# Side-chain edits in a minibinder against a Kineosporia anti-sigma factor

The target was an anti-sigma factor from Kineosporia, possibly just one domain of it.

Target sequence: MSTIRGRQRSDLFDRNEQADVPGRRPDVVDLRVPADPAYLAVVRTAAAGLGTRLDLTLDEIEDLRIAVDEACSLLLGGRSHPGRTLEAAFEVGLIGSQHLSVTISGPVADLPREASFSWSVLRALAGDVITGGTSTGAWIKLSVPGRAER

Starting minibinder, 78 residues: SIVEFAYANPGFVRLILEHMRTRARRQGDREMAERVSRHLETLAAPVAAGPDPALDGDAERLIVELLEDLNEIKAASQ

Predicted starting complex, target first:
């Protein structure tokens, strides 16, 4: 903790003091792997570990793992993309909320346009699913409803 | 796009069905587990999903049934 007065009057001093303000310190776990199917196990494992930390049931963790795996597969198109990355940003809810979301970004921009089997399965497994394009690819966000929403 | 999905990712449908079977067994739902097992037997026929055959309507109906079964299994977890 800084004892120098000048720095303490800035936003830096307020960081730890904001612990009592709901929603101002979301936990985020960012993961970046090569855009290659060989690395999807890393992303699945991270999702399962965070689900365990939030006390999701075994069924919920399996649902999440499968949803994450399929979302990643869609963003890879079943192939390796040398020089490109697959990025997963997990937003971990407040203790007791059991809310977890992940935004996965990858190089394939042409995701299924229609209500397809993949989208239907993802919604059944993860609850909320949204997607969008970027200049270099696309992203998919999966949101597992929290305990307060159950 | 069911045919396109199976052609591009032939293992995902099987993975979902295996997941559903495990979950139905854990829930004690023998009827659902048997129904899912029949879906798996249908997909295990010695054929990779080919280009759009004349039976697209049957395949789409089967996928709708699969999704209904998945949602039922999910709801029973409550």
């Amino acid at each position: 903790m800084s004892t120098i007065r000048g720095r303490q009057r800035s936003d830096l001093f307020d960081r730890n003091e904001q612990a009592d303000v709901p929603g101002r310190r979301p936990d985020v776990v960012d993961l970046r792997v090569p855009a290659d199917p060989a690395y999807l196990a890393v992303v699945r494992t991270a999702a399962a570990g965070l689900g365990t930390r939030l006390d999701l049931t075994l069924d919920e963790i399996e649902d999440l793992r499968i949803a994450v795996d399929e979302a990643c597969s869609l963003l890879l198109g079943g192939r390796s993309h040398p020089g490109r990355t697959l990025e997963a940003a997990f937003e971990v809810g407040l203790i007791g909320s059991q809310h977890l979301s992940v935004t996965i970004s990858g190089p394939v921009a042409d995701l299924p346009r229609e209500a397809s089997f993949s989208w239907s399965v993802l919604r059944a497994l993860a609850g909320d699913v949204i997607t969008g394009g970027t200049s270099t690819g696309a992203w998919i966000k999966l949101s597992v409803p929290g305990r307060a929403e159950r | 796009s069911i045919v396109e999905f199976a052609y591009a990712n032939p293992g995902f449908v099987r993975l979902i069905l295996e997941h559903m079977r495990t979950r139905a067994r854990r829930q004690g739902d023998r009827e659902m587990a048997e129904r899912v097992s029949r879906h798996l037997e249908t997909l295990a026929a010695p054929v990779a999903a080919g280009p759009d055959p004349a039976l697209d309507g049957d395949a789409e109906r089967l996928i709708v049934e699969l999704l209904e079964d998945l949602n039922e299994i999910k709801a029973a977890s409550q």

All structures here were modelled, and all effects on binding were predicted from those models rather than measured.

## The helix 2 and helix 4 faces

Trial 1 made F12R and R23V in the starting design, which served as the first reference, and predicted binding went down. On binder helix 2, F12 had rested against target I66, E70, F117 and V121, while R23 had formed salt bridges with target D59 and D63. The variant could not be placed reliably on the target. A charged side chain may have suited the largely nonpolar surroundings of position 12 poorly, but the two edits were not separated.

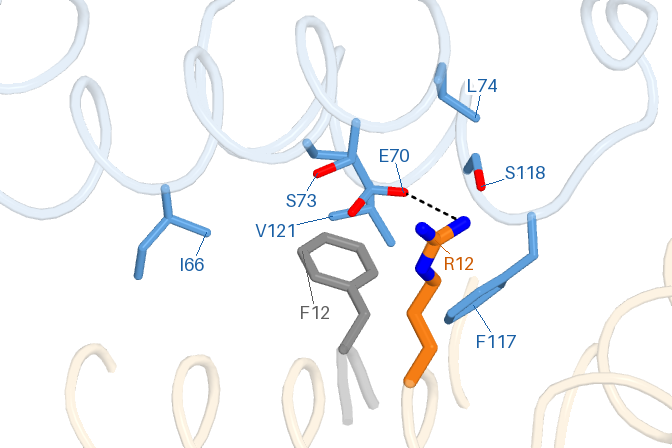
F12R near target I66, E70, F117 and V121, with the old side chain in gray, the new one in orange and target residues in blue. These views use one predicted model apiece and draw its polar contacts as dashes; the discussion ignores those that don't recur across predictions.

After L67G in trial 2, the binder was predicted to hold the target more loosely than the reference did. L67, on binder helix 4, had touched target F117, S120 and V121, and no dependable binding mode emerged without it. Glycine offers no side chain for packing and tends to destabilize helices, so either effect could have contributed.

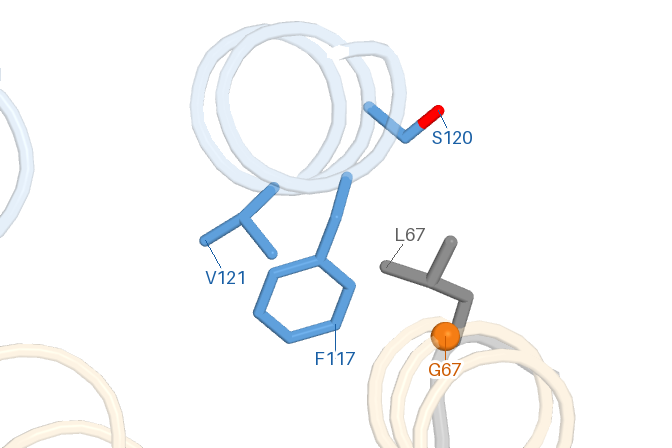
L67G beside target F117, S120 and V121.

Trial 3 combined F5K, R26M and K74Y, and the binder was expected to bind worse. Binder F5, on helix 1, had leaned on target F117, and R26, on helix 2, had paired with target D59 and E62. On helix 4, K74 had made a salt bridge to target D63 and a hydrogen bond to the backbone of target L125. With three sites altered and the new arrangement uncertain, no single edit could be blamed.

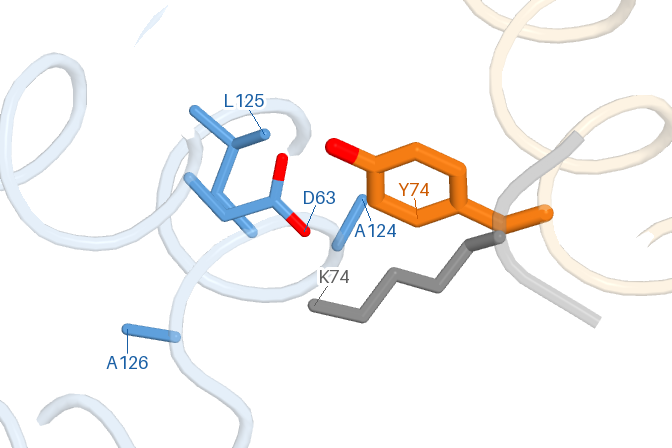
K74Y near target D63, A124 and L125, with the variant overlaid on the earlier design's pose.

## Around target F117 and V121

In trial 4, the I63M variant showed improved predicted binding. Position 63 on binder helix 4 contacted target F117 both before and after the edit. Methionine is longer and more flexible than isoleucine and may have fitted the ring more comfortably. The contacts alone did not explain the gain, since binder F12 and V13 lost touch with target F117, as did binder L70 with target V121. This variant became the reference.

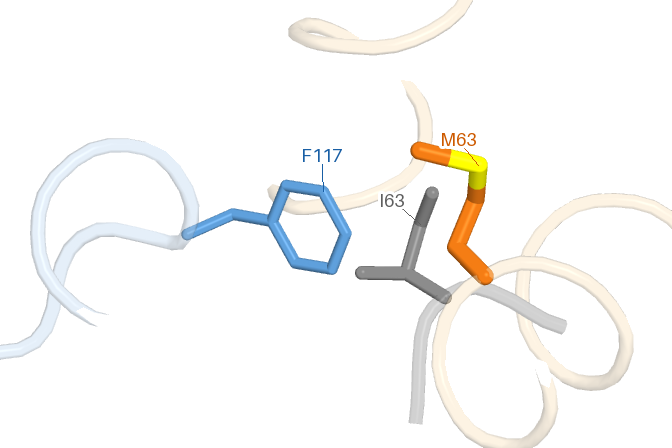
I63M next to target F117.

With F12L and R23G in trial 5, computed binding was far worse than that of the reference. Binder F12 had been lying against target E70 and V121, and binder R23 had still bridged target D59 and D63. The variant had no trustworthy placement. Both side chains shrank and a glycine entered helix 2, so lost packing and a less stable helix were both plausible causes.

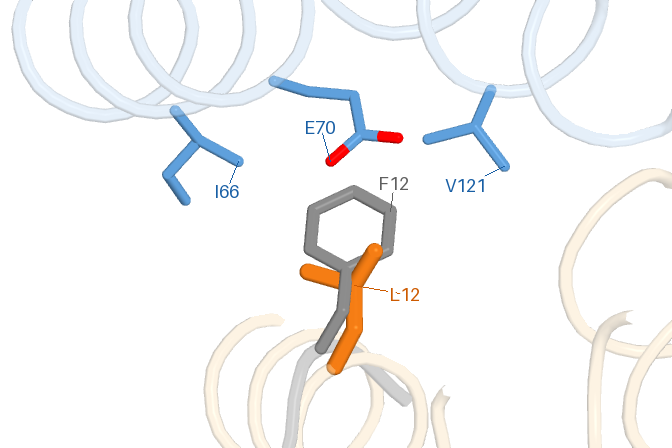
F12L with target I66, E70 and V121, the variant superimposed on the earlier design's pose.

Trial 6 introduced I2N, F5Y and I16L, and predicted binding went up. On binder helix 1, I2 had rested on target F117, whereas N2 only grazed it. F5 had touched target F117 and S118; Y5 kept the F117 contact and added a hydrogen bond to target E70. On binder helix 2, L16 settled against target V121, where I16 had merely brushed target I66, V121 and L125. The tyrosine hydroxyl and the leucine's fit may both have helped, though neither was isolated. All three edits were carried forward.

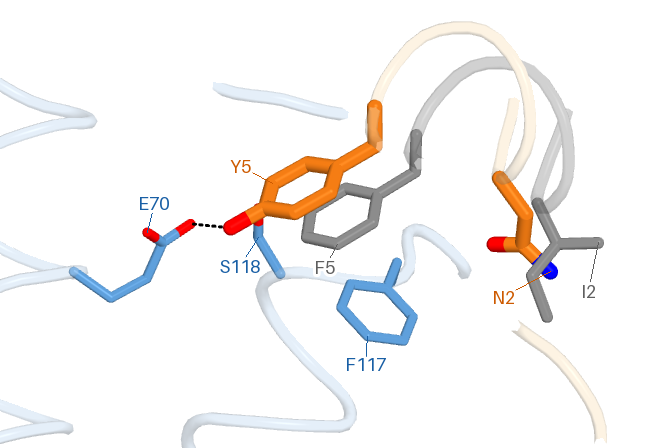
F5Y and I2N with target E70, F117 and S118.

After M63L in trial 7, the modelled binder held on about as tightly as the reference did. Leucine met target F117 just as methionine had. Both are hydrophobic and lack isoleucine's branch next to the backbone, which might be why they suited this helical position similarly. The reference kept M63.

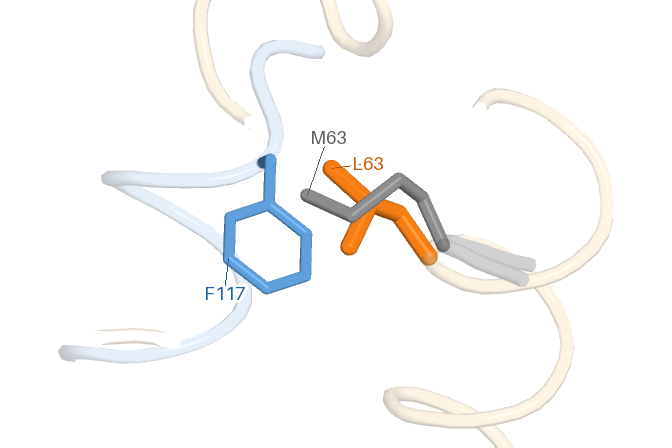
M63L beside target F117.

## Helix 4 and target A124

Trial 8 made L70G, and the binder was predicted to bind far worse. Binder L70 had sat against target A124, and the glycine variant found no convincing position on the target. As with L67G one turn earlier on helix 4, the likely cost was some mixture of lost hydrophobic surface and a more flexible backbone.

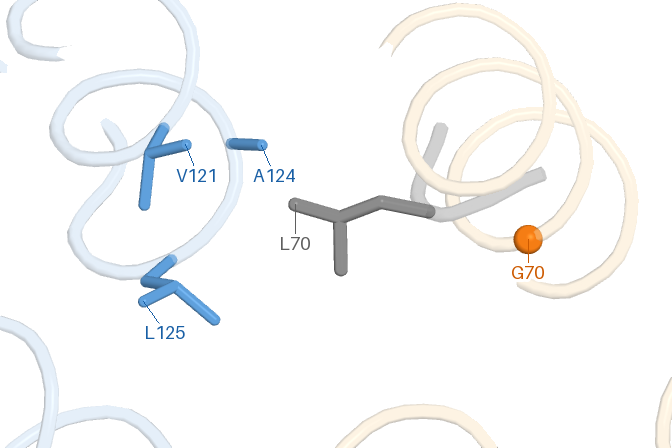
L70G near target V121, A124 and L125, with the variant placed on the earlier design's pose.

Trial 9 paired F12N with K74H, and computed binding was essentially unchanged. Binder F12 had covered target I66, E70 and V121, while N12 instead made a hydrogen bond to target S73. Binder H74 gave up the lysine's salt bridge to target D63, stayed against target A124 and hydrogen-bonded to its backbone.

Elsewhere, binder L16 reached target F117, binder R23 bonded to the backbone of target D59, and binder R26 gained a salt bridge with target E62. These additions may have offset the losses, so neither F12 nor K74 appeared indispensable. The edits were not kept.

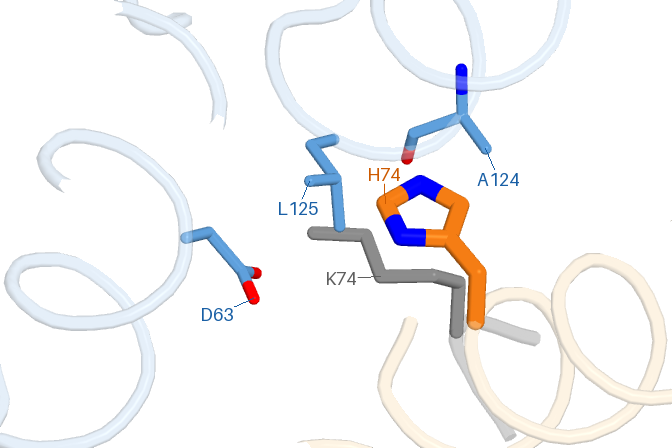
K74H with target D63, A124 and L125.

## Helix 2 and the acidic patch at target D59 and D63

With R23V alone in trial 10, predicted binding was better than that of the reference. Arginine had lain against target D59 and formed salt bridges with target D59 and D63. Valine kept only the packing against D59, and binder R26 now packed against that residue too.

Exposed salt bridges often contribute little, because the charges must shed water and a long side chain must give up its freedom. A compact residue may have made this contact more cheaply while leaving room for R26. R23V joined the reference. The result also pointed toward F12R as the problem in trial 1, although the background had changed since then.

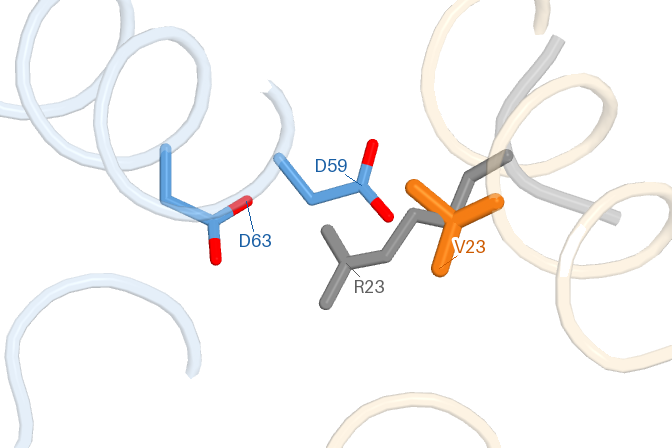
R23V facing target D59 and D63.

Trial 11 made V23Y, and predicted binding stayed about where it was. Tyrosine contacted target D59 as valine had, without picking up another partner. The position apparently had room for a ring but gained nothing from it, and V23 remained.

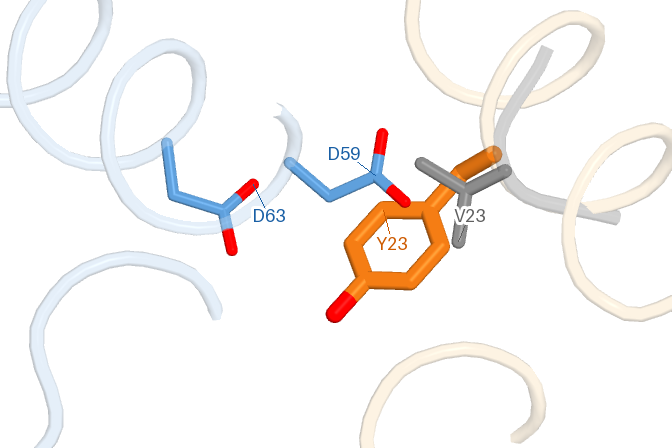
V23Y alongside target D59 and D63.

After H19M and L70F in trial 12, the binder was expected to hold on far more loosely than the reference did. H19, on binder helix 2, had nestled against target E62 and I66 and hydrogen-bonded to target D63, while binder L70 had touched target A124. The new complex was too uncertain to read contacts from. Methionine could not replace histidine's hydrogen bond, and phenylalanine may have crowded the leucine's site, but their shares of the loss were unknown.

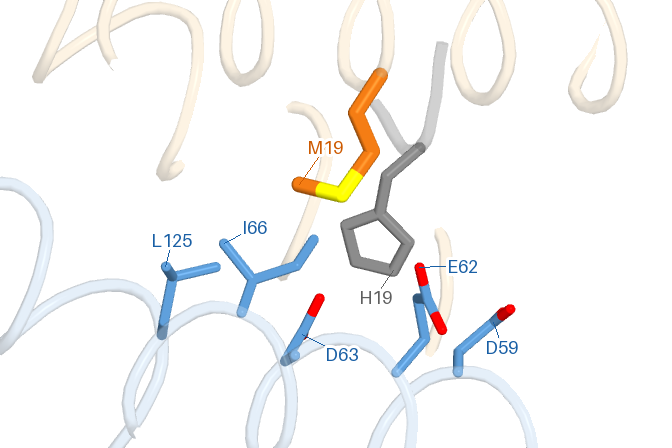
H19M among target E62, D63 and I66.

Trial 13 combined V23A and L66D, and the prediction was that the binder would bind far worse. Binder V23 had contacted target D59, and L66, on binder helix 4, had helped surround target F117. No reliable bound structure resulted. Putting a charged aspartate beside an aromatic ring in a hydrophobic cluster seemed the likelier cause, though trimming position 23 could also have mattered.

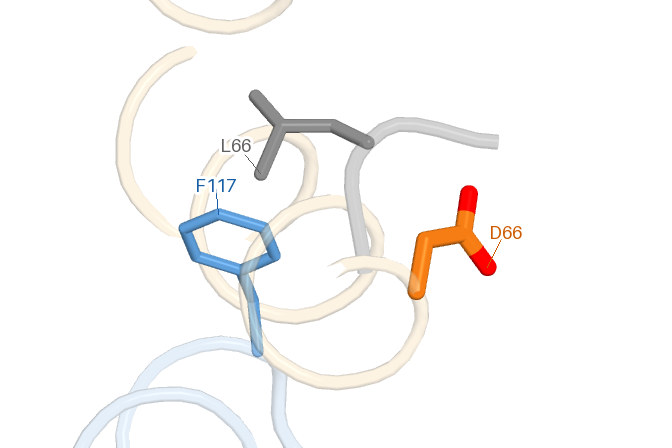
L66D beside target F117, with the variant overlaid on the earlier design's pose.

## Around target E70 and D59

In trial 14, the variant with F12H and S77A had impaired predicted binding. Binder H12 made a hydrogen bond to target E70 in place of phenylalanine's packing against target I66, E70 and V121, and binder L16 picked up target I66. Position 77 on binder helix 4 had no lasting target contact as either residue. The new contacts perhaps repaid less of the lost packing than the wider rearrangement in trial 9 had, although an effect of S77A could not be excluded.

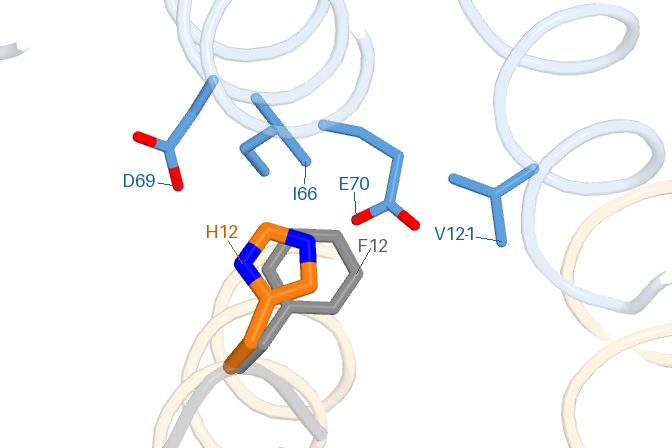
F12H with target I66, D69, E70 and V121.

After R26K in trial 15, modelled binding was worse than that of the reference. Binder R26 had both packed against target D59 and formed a salt bridge with it, and lysine retained only the salt bridge. Since the charge was the same, arginine's reach and broad, flat end probably made the difference.

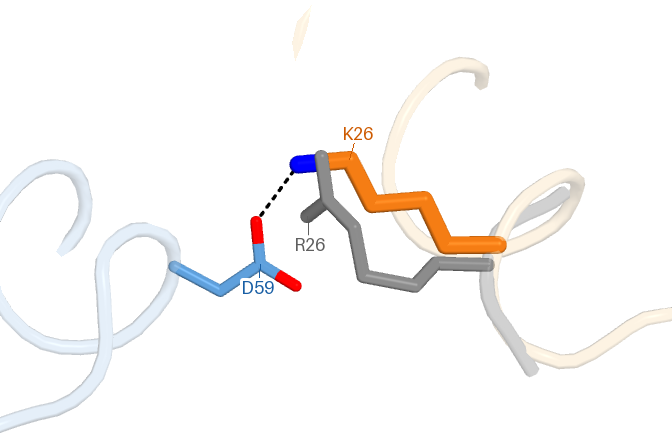
R26K next to target D59.

Trial 16 made Y5L, and predicted binding dropped. Binder Y5 had hydrogen-bonded to target E70 and lain against target E70 and F117, whereas leucine kept no consistent contact with the target. Binder L15 also lost target I66, while binder L16 gained target L125. Shorter and without a hydroxyl, leucine seemed unable to span the gap between the acid and the aromatic ring. Y5 stayed in the reference.

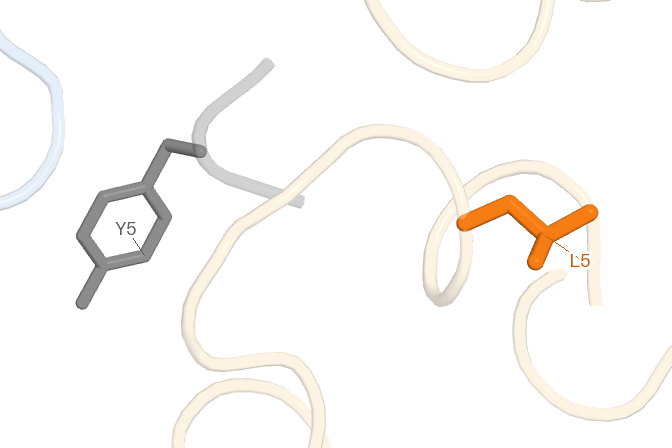
Y5L with the old binder superimposed on the new pose and no target residue near enough to be drawn.

After V23I and P46L in trial 17, the binder was predicted to hold the target more tightly than the reference did. Binder I23 touched target D59 as valine had, and position 46, on binder helix 3, made no persistent target contact before or after. The contacts therefore did not explain the gain. Isoleucine may have offered a little more surface, or removing proline may have steadied helix 3. Both edits were kept.

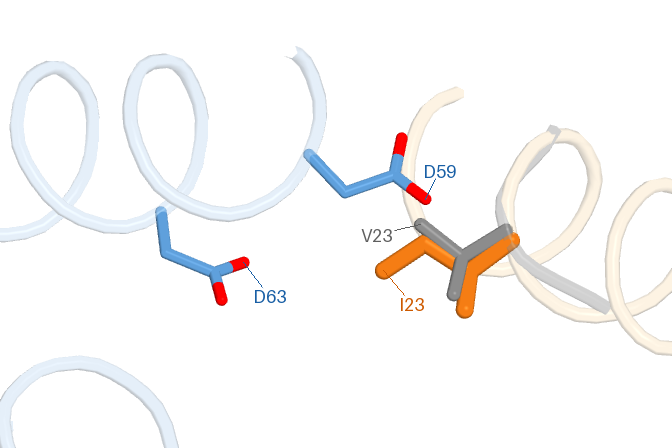
V23I near target D59 and D63.

## The whole interface

The trial 17 variant was the best design overall, with a confidently modelled interface and far better predicted binding than the start. It differed from the start by I2N, F5Y, I16L, R23I, P46L and I63M.

Final sequence: SNVEYAYANPGFVRLLLEHMRTIARRQGDREMAERVSRHLETLAALVAAGPDPALDGDAERLMVELLEDLNEIKAASQ

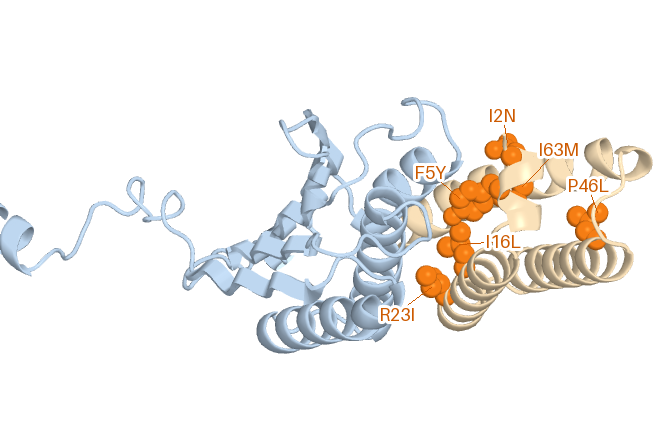
The final complex, with the target in pale blue, the binder in pale orange and the side chains that differ from the start as orange spheres.

The predictions favored a hydrophobic face against target F117, V121 and A124. Binder M63, L66 and L67 gathered around the first, L16 met the second and L70 the third. Methionine or leucine served at binder position 63. Tyrosine was preferred to leucine at position 5, where it linked target F117 and E70. Phenylalanine, against target I66 and E70, was the safest choice at binder position 12, although asparagine was tolerated alongside K74H.

At the acidic patch, the favored design kept binder H19 and K74 as polar partners for target D63, though neither was tested alone. Opposite target D59, the predictions preferred arginine to lysine at binder position 26 and an uncharged packing residue at position 23, such as valine, tyrosine or isoleucine, even at the expense of salt bridges.

The predictions argued most directly against glycine at binder positions 67 and 70. On the weaker evidence of combined edits, they also discouraged charged residues at binder positions 5, 12 and 66, very small residues at position 23, and H19M together with L70F.